Antibody Fv variants against a molybdopterin synthase sulfur carrier subunit

The target is the molybdopterin synthase sulfur carrier subunit from Reinekea: MNTITVKFFARLREQSGVDAMDLEIGDMTKLSELIAQLQDQHQDWTILQQKNLMAAVNHSMITDDCLLAAGDEVALFPPVTGG

Starting Fv, numbered sequentially along each chain: VH: QVQLPESGPRLVKPSETLSLTCSVSGESVTNSDNIWTWIRQHPGKGLEWIGNIYHDGSTHYSPSLKTRLTISIDTSKNQFYLRLNSATAADTAVYYCARFNTNLGVTGTSHYGMDVWGQGTTVTVSS VL: DIVMTQSPLSLPVTPGEPASISCRSSQSIEYLFGALYLDWYLQKPGQSPQLLIYLGSNRASGVPDRFSGSGSGTYFTLKISRVEAEDVGVYYCMQRFEDPWTFGQGTKVEIK

Modelled complex:
């Protein structure tokens, strides 16, 4: 099993009350699938449901889907004003 | 292993309340990985989503049924319920309960989605 | 509500041949990084629906690899590379991008 860390920032952290969580994922799990899991589990986190949510993996901004590996850190945050 | 038998009256009179029970075995209704779902299928027709209840008791309802619909959960009996008030003949259908699994990390299985369904129970609304 | 439209509604097949079912949504059901909030179900005669494909292209456990899902935006396809007799039934696409969750009308696959 692969363990990854998901961190929540800005208004998403405030809305959720969660700074970070560890998640178990299967082999060949993509970032898009992880995000879908979180969205399905946290329907009341309306910022998480936004179309323009941003993500970084291991401190690098992500614009295309990618496979996740054990020990990866995924950061999720809403878009910043002026960005 | 996980089973979701539906139960309740098969005949309901117009204007009365349609009430169904989904009995969950093999896991707890409080499992935060799961969304508990009601689906129905009208005679000779396709599938229609009725609504969801989450482990924390929050609910999402089909807008077409929302004013008559209550979905609830009883953690002590490990069951969740469908109540549809003011039944009409249009509510005649096979009713299914289902588990929506939201956990991608289950070893040896990738059952994300409505992976467990009850066998279905037919409810006829008629005089 | 997002309307899901399947084609064809009836699909007679010969065992051993490929089959293809399309599903179109009235608006995009694609999310971040191409995630498709589209699942496929098969309802065999006299049975409850069973999950085949989740999130557009992922096979559920125990589903044979002759089934594949694909698509993007508003157009999605379920393919069966070599149809077997056990594949008969009604196939449904379902979107869960937003409430209410909605199904296509169903595609009845049967042996001719």
């Amino acid at each position: 099993m692969n363990t990854i860390t998901v961190k929540f920032f800005a208004r998403l952290r405030e809305q959720s009350g969660v700074d970070a969580m560890d998640l178990e994922i299967g082999d060949m799990t993509k970032l898009s699938e992880l995000i879908a899991q979180l969205q399905d589990q946290h329907q009341d986190w309306t910022i998480l449901q936004q179309k323009n949510l941003m993500a970084a993996v291991n401190h690098s901004m992500i614009t295309d889907d990618c496979l996740l590996a054990a020990g990866d850190e995924v950061a999720l945050f809403p878009p910043v004003t002026g960005g | 292993q996980v089973q979701l038998p539906e139960s309740g009256p098969r005949l309901v009179k117009p204007s009365e309340t349609l009430s169904l029970t989904c009995s969950v075995s093999g896991e707890s209704v409080t499992n935060s990985d799961n969304i508990w779902t009601w689906i129905r299928q009208h005679p000779g027709k396709g599938l229609e989503w009725i609504g969801n209840i989450y482990h924390d008791g929050s609910t999402h309802y089909s807008p077409s049924l929302k004013t008559r619909l209550t979905i609830s959960i009883d953690t002590s009996k490990n069951q969740f319920y469908l109540r549809l008030n003011s039944a009409t003949a249009a509510d005649t259908a096979v009713y299914y309960c289902a588990r929506f699994n939201t956990n991608l990390g289950v070893t040896g299985t990738s059952h994300y989605g409505m992976d467990v369904w009850g066998q279905g129970t037919t409810v006829t609304v008629s005089s | 509500d997002i309307v899901m439209t399947q084609s064809p509604l009836s699909l007679p097949v010969t065992p051993g041949e490929p089959a293809s079912i399309s599903c179109r949504s009235s608006q995009s059901i694609e999310y971040l990084f191409g995630a498709l909030y589209l699942d496929w179900y098969l309802q065999k005669p006299g049975q409850s629906p069973q999950l085949l494909i989740y999130l557009g292209s992922n096979r559920a456990s125990g589903v044979p690899d002759r089934f594949s899902g694909s698509g993007s935006g508003t157009y999605f396809t379920l393919k069966i590379s070599r149809v077997e007799a056990e594949d008969v039934g009604v196939y449904y696409c379902m979107q869960r991008f937003e409430d209410p969750w909605t199904f296509g009308q169903g595609t009845k696959v049967e042996i001719k």

All structures and binding effects here come from computation rather than measurement.

1. The first variant combines heavy-chain F100W and T102D. F100 grazes target D40, while T102 rests against target D40 and Q41 and hydrogen-bonds to Q41. The predicted effect of these swaps on binding is strongly detrimental, and the starting design remains the parent. No reliable complex emerges, so the new contacts are unknown. An acid near target D40 could be repelled, or tryptophan could crowd the site.

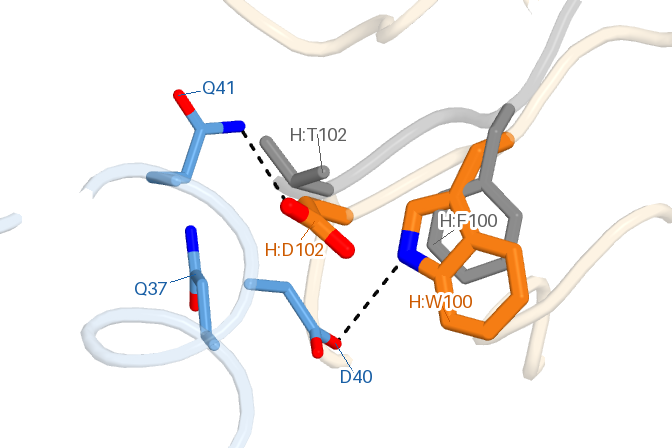
Heavy-chain F100W and T102D near target Q37, D40 and Q41, with old side chains gray, new ones orange and target residues blue. The close-ups each come from a single predicted structure, whose polar contacts are dashed; the discussion ignores those that don't recur across predictions.

2. Light-chain Y31F and Y37K replace two tyrosines that hydrogen-bond to target Q39. Y31 also contacts target Q50 and K51, and Y37 touches target A36. The sequence containing both is predicted to bind more tightly and becomes the parent. F31 keeps its packing without the hydrogen bonds, while K37 retains the Q39 bond and adds a salt bridge to target D40. That charge pair plausibly helps, although neither swap is tested alone.

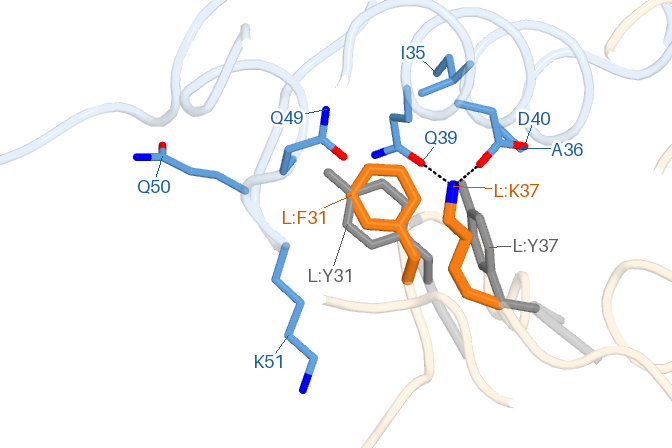
Light-chain Y31F and Y37K near target A36, Q39, D40, Q50 and K51.

3. Heavy-chain G105I changes a CDR-H3 glycine that only brushes target G26. Under this swap, modelled binding is better, and it carries forward. I105 nestles among target L23, I25, T29, E33, L34 and Q37, and its backbone hydrogen-bonds to target G26, T29 and Q37. The side chain likely fills a partly hydrophobic pocket that glycine leaves empty, steadying the loop.

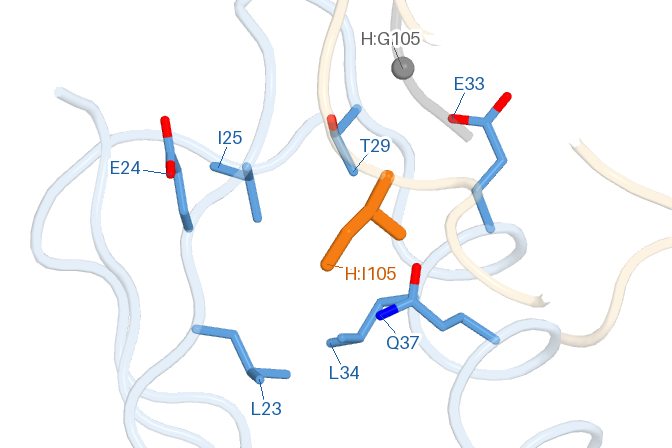
Heavy-chain G105I near target L23, I25, L34 and Q37, with the old binder overlaid on the new pose.

4. Light-chain A35I replaces an alanine in marginal contact with target S32 and A36. The computed effect on binding is favorable, making this variant the parent. The isoleucine meets target S32 and I35, and light-chain F33 also gains contact with target I35. Fuller nonpolar coverage of this helix is the likely benefit.

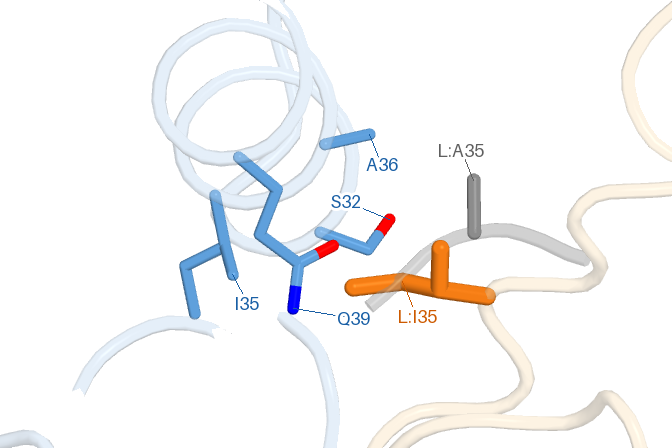
Light-chain A35I near target S32, I35 and A36.

5. Heavy-chain L104I accompanies light-chain F33L. L104 touches target E33 and bonds through its backbone to target Q37; F33 covers target L31, I35 and I62 through D65. This sequence is predicted to bind about as tightly as the parent, which stays. I104 preserves both interactions, and L33 reaches much of the same patch, suggesting that these similar hydrophobic shapes are tolerated.

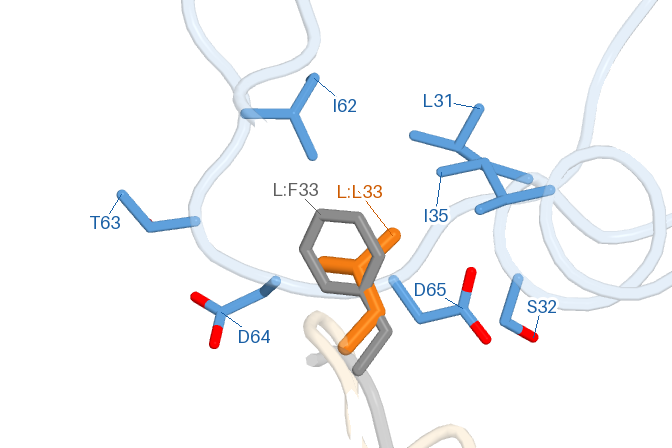
Light-chain F33L near target L31, I35, I62 and D64.

6. Light-chain I35W replaces the isoleucine lying against target S32 and I35. Under this swap, predicted binding is much worse, so the parent stands. Tryptophan keeps only the S32 contact, and light-chain L32 loses target L53. The large ring probably fits poorly and shifts the loop, despite some new contacts elsewhere.

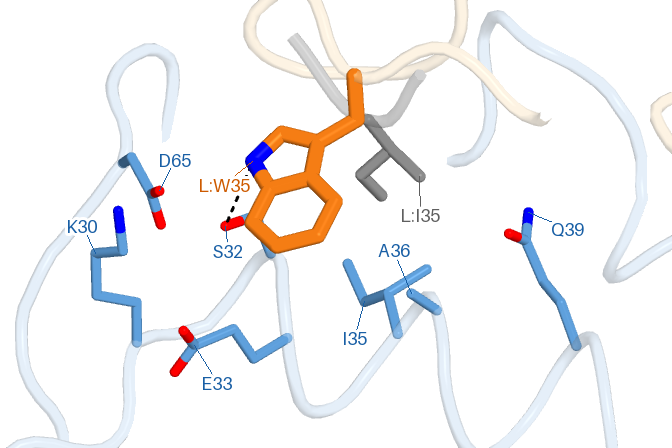
Light-chain I35W near target S32, I35 and A36.

7. Heavy-chain Y112K is paired with light-chain F33V. Y112 hydrogen-bonds to target D40, and F33 occupies the patch around target L31, I35 and I62. The modelled effect on binding is detrimental, and neither swap is kept. K112 merely skims target E33, while V33 trades the whole patch for target M54. Either loss could account for the decline.

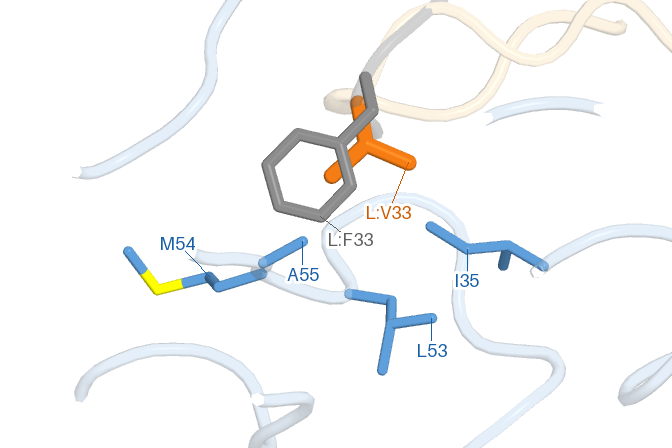
Light-chain F33V near target I35, L53, M54 and A55, with the old binder overlaid on the new pose.

8. Light-chain F33M and R96L alter the same phenylalanine and an arginine that forms a salt bridge with target D40. The sequence containing them is predicted to bind far more loosely and is set aside. M33 retains most of the patch, but L96 makes no lasting target contact. The missing salt bridge is a plausible cause, though the pairing leaves that unproven.

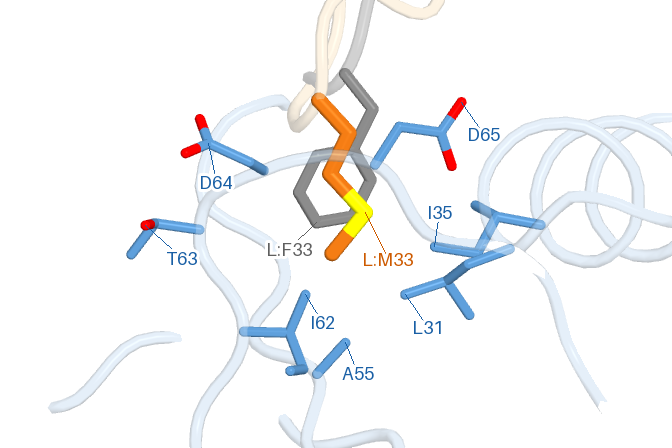
Light-chain F33M near target L31, I35, I62 and D65.

9. This variant carries light-chain L32Y and K37N. L32 touches target L53, while K37 touches target A36, hydrogen-bonds to Q39 and pairs with D40. Under these swaps, computed binding is much worse, leaving the parent unchanged. The complex is too uncertain to assign contacts. Asparagine cannot supply the charge pair, and tyrosine may be too bulky, but both explanations are conjecture.

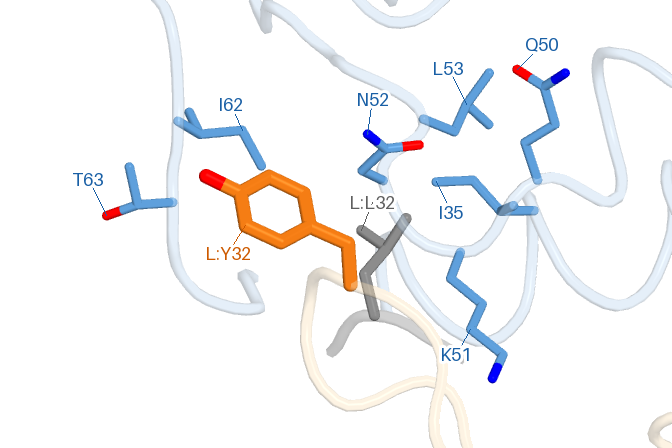
Light-chain L32Y near target K51, N52 and L53.

10. Heavy-chain T107K comes with light-chain S28A. T107 has no consistent target partner, and S28 only just reaches target K51. The predicted effect on binding is roughly neutral, and the parent is retained. K107 grazes target G26 and A28 still grazes K51, so apparently little is made or broken.

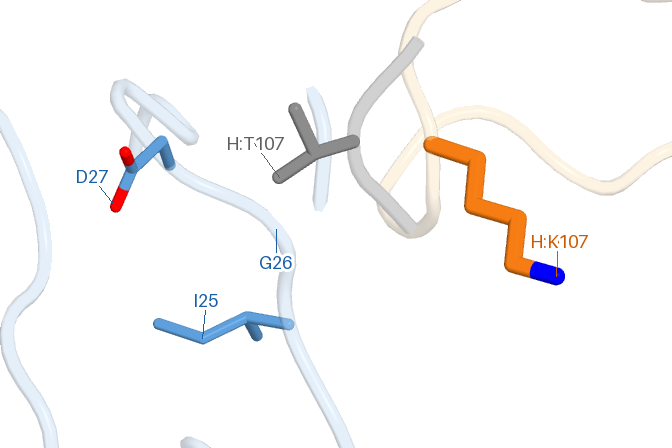
Heavy-chain T107K near target I25, G26 and D27.

11. Light-chain S28D and L32R replace the serine near target K51 and the leucine against target L53. This sequence is expected to bind more tightly and becomes the parent. D28 forms a salt bridge with K51, while R32 makes a backbone-to-backbone hydrogen bond with K51 and leans on target N52. The backbone of light-chain E30 also bonds to K51, and heavy-chain N52 bonds to target Q43. The network around the lysine may explain the gain, with each swap's share unresolved.

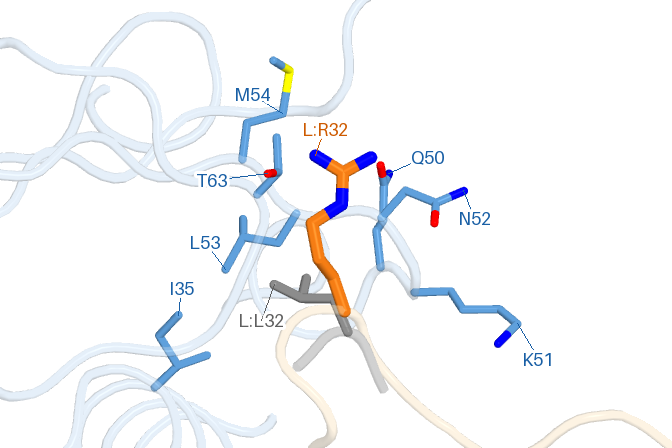
Light-chain L32R near target K51, N52 and L53.

12. Heavy-chain I105L changes the residue seated among target L23, I25 and L34. Under this swap, modelled binding is essentially unaffected, and the parent keeps isoleucine. Leucine loses packing against target L23 and T29 but preserves the rest, including the backbone hydrogen bonds. The pocket seems to accept either isomer.

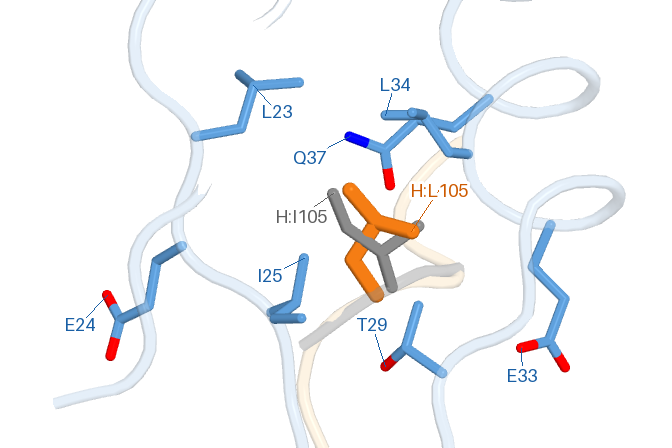
Heavy-chain I105L near target L23, I25, T29 and L34.

13. Heavy-chain Y54N joins light-chain I35S. Y54 lies against target Q41 and Q43, hydrogen-bonding to Q43 and the D40 backbone; the isoleucine contacts target S32 and I35. The computed effect on binding is detrimental, and both swaps are dropped. Both smaller side chains scarcely reach the target, and heavy-chain N52 and light-chain D99 lose their bonds to Q43. Reduced packing at either site could be responsible.

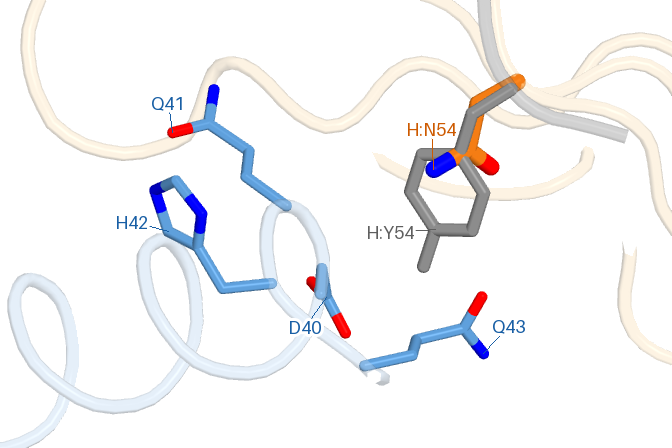
Heavy-chain Y54N near target D40, Q41 and Q43.

14. Light-chain D99K and W101L both concern target Q43, which D99 hydrogen-bonds to and W101 brushes. The sequence containing them is predicted to bind with about unchanged tightness, so the parent stays. K99 still bonds to Q43, and L101 has no persistent contact. Glutamine can both donate and accept hydrogen bonds, which may be why charge reversal is tolerated.

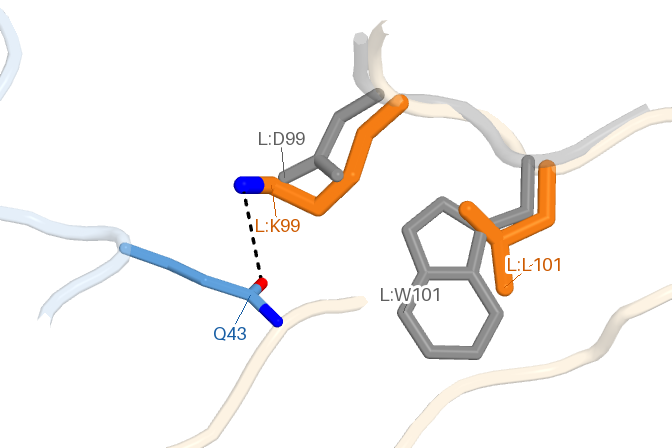
Light-chain D99K and W101L near target Q43.

15. Heavy-chain Y54K replaces the tyrosine spanning target D40, Q41 and Q43. Under this swap, predicted binding is about the same, and the parent is kept. Lysine hydrogen-bonds to the Q41 backbone, perhaps offsetting the lost contacts. The ring therefore seems dispensable, hinting that light-chain I35S contributes to the decline in variant 13, although Y54N is never tested alone.

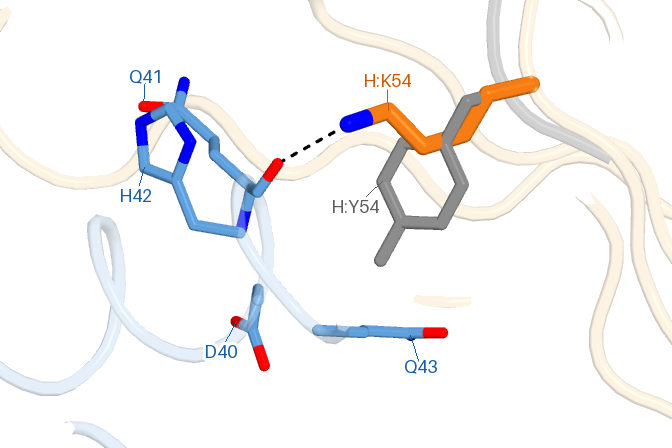
Heavy-chain Y54K near target D40, Q41 and Q43.

The best design is variant 11, carrying heavy-chain G105I and light-chain S28D, Y31F, L32R, A35I and Y37K. It is predicted to bind far better than the start, with a confidently modelled interface.

Final sequence: VH: QVQLPESGPRLVKPSETLSLTCSVSGESVTNSDNIWTWIRQHPGKGLEWIGNIYHDGSTHYSPSLKTRLTISIDTSKNQFYLRLNSATAADTAVYYCARFNTNLIVTGTSHYGMDVWGQGTTVTVSS VL: DIVMTQSPLSLPVTPGEPASISCRSSQDIEFRFGILKLDWYLQKPGQSPQLLIYLGSNRASGVPDRFSGSGSGTYFTLKISRVEAEDVGVYYCMQRFEDPWTFGQGTKVEIK

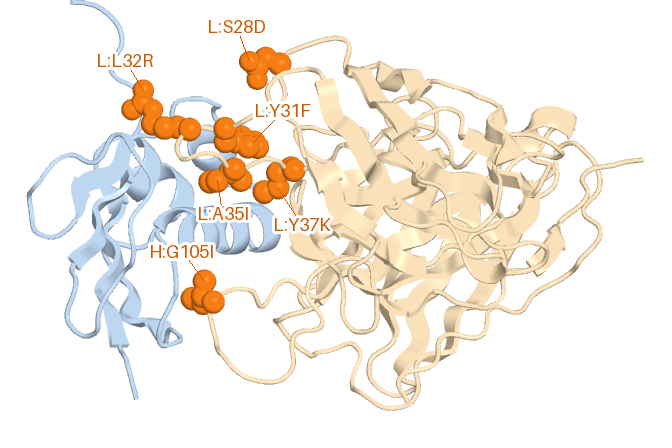
The final complex, with the target pale blue, the binder pale orange and side chains that differ from the start as orange spheres.

The predictions favor medium-sized aliphatic side chains beside the target helix that begins at L31. The clearest evidence, from single swaps, supports isoleucine or leucine at heavy-chain 105 and isoleucine at light-chain 35. Phenylalanine at light-chain 33 covers the patch around target L31 and I62, where leucine also appears acceptable.

Paired swaps suggest a preference for complementary charges: light-chain K37 and R96 at target D40, supported by a hydrogen bond from heavy-chain Y112, and light-chain D28 at target K51, supported by light-chain F31 and the R32 backbone. Near target Q41 and Q43, heavy-chain 54 and light-chain 99 each tolerate lysine as an alternative hydrogen-bonding partner.

The predictions disfavor tryptophan at light-chain 35. Less certainly, they argue against serine there, valine at light-chain 33, removing partners of target D40, or adding bulk and negative charge beside that aspartate.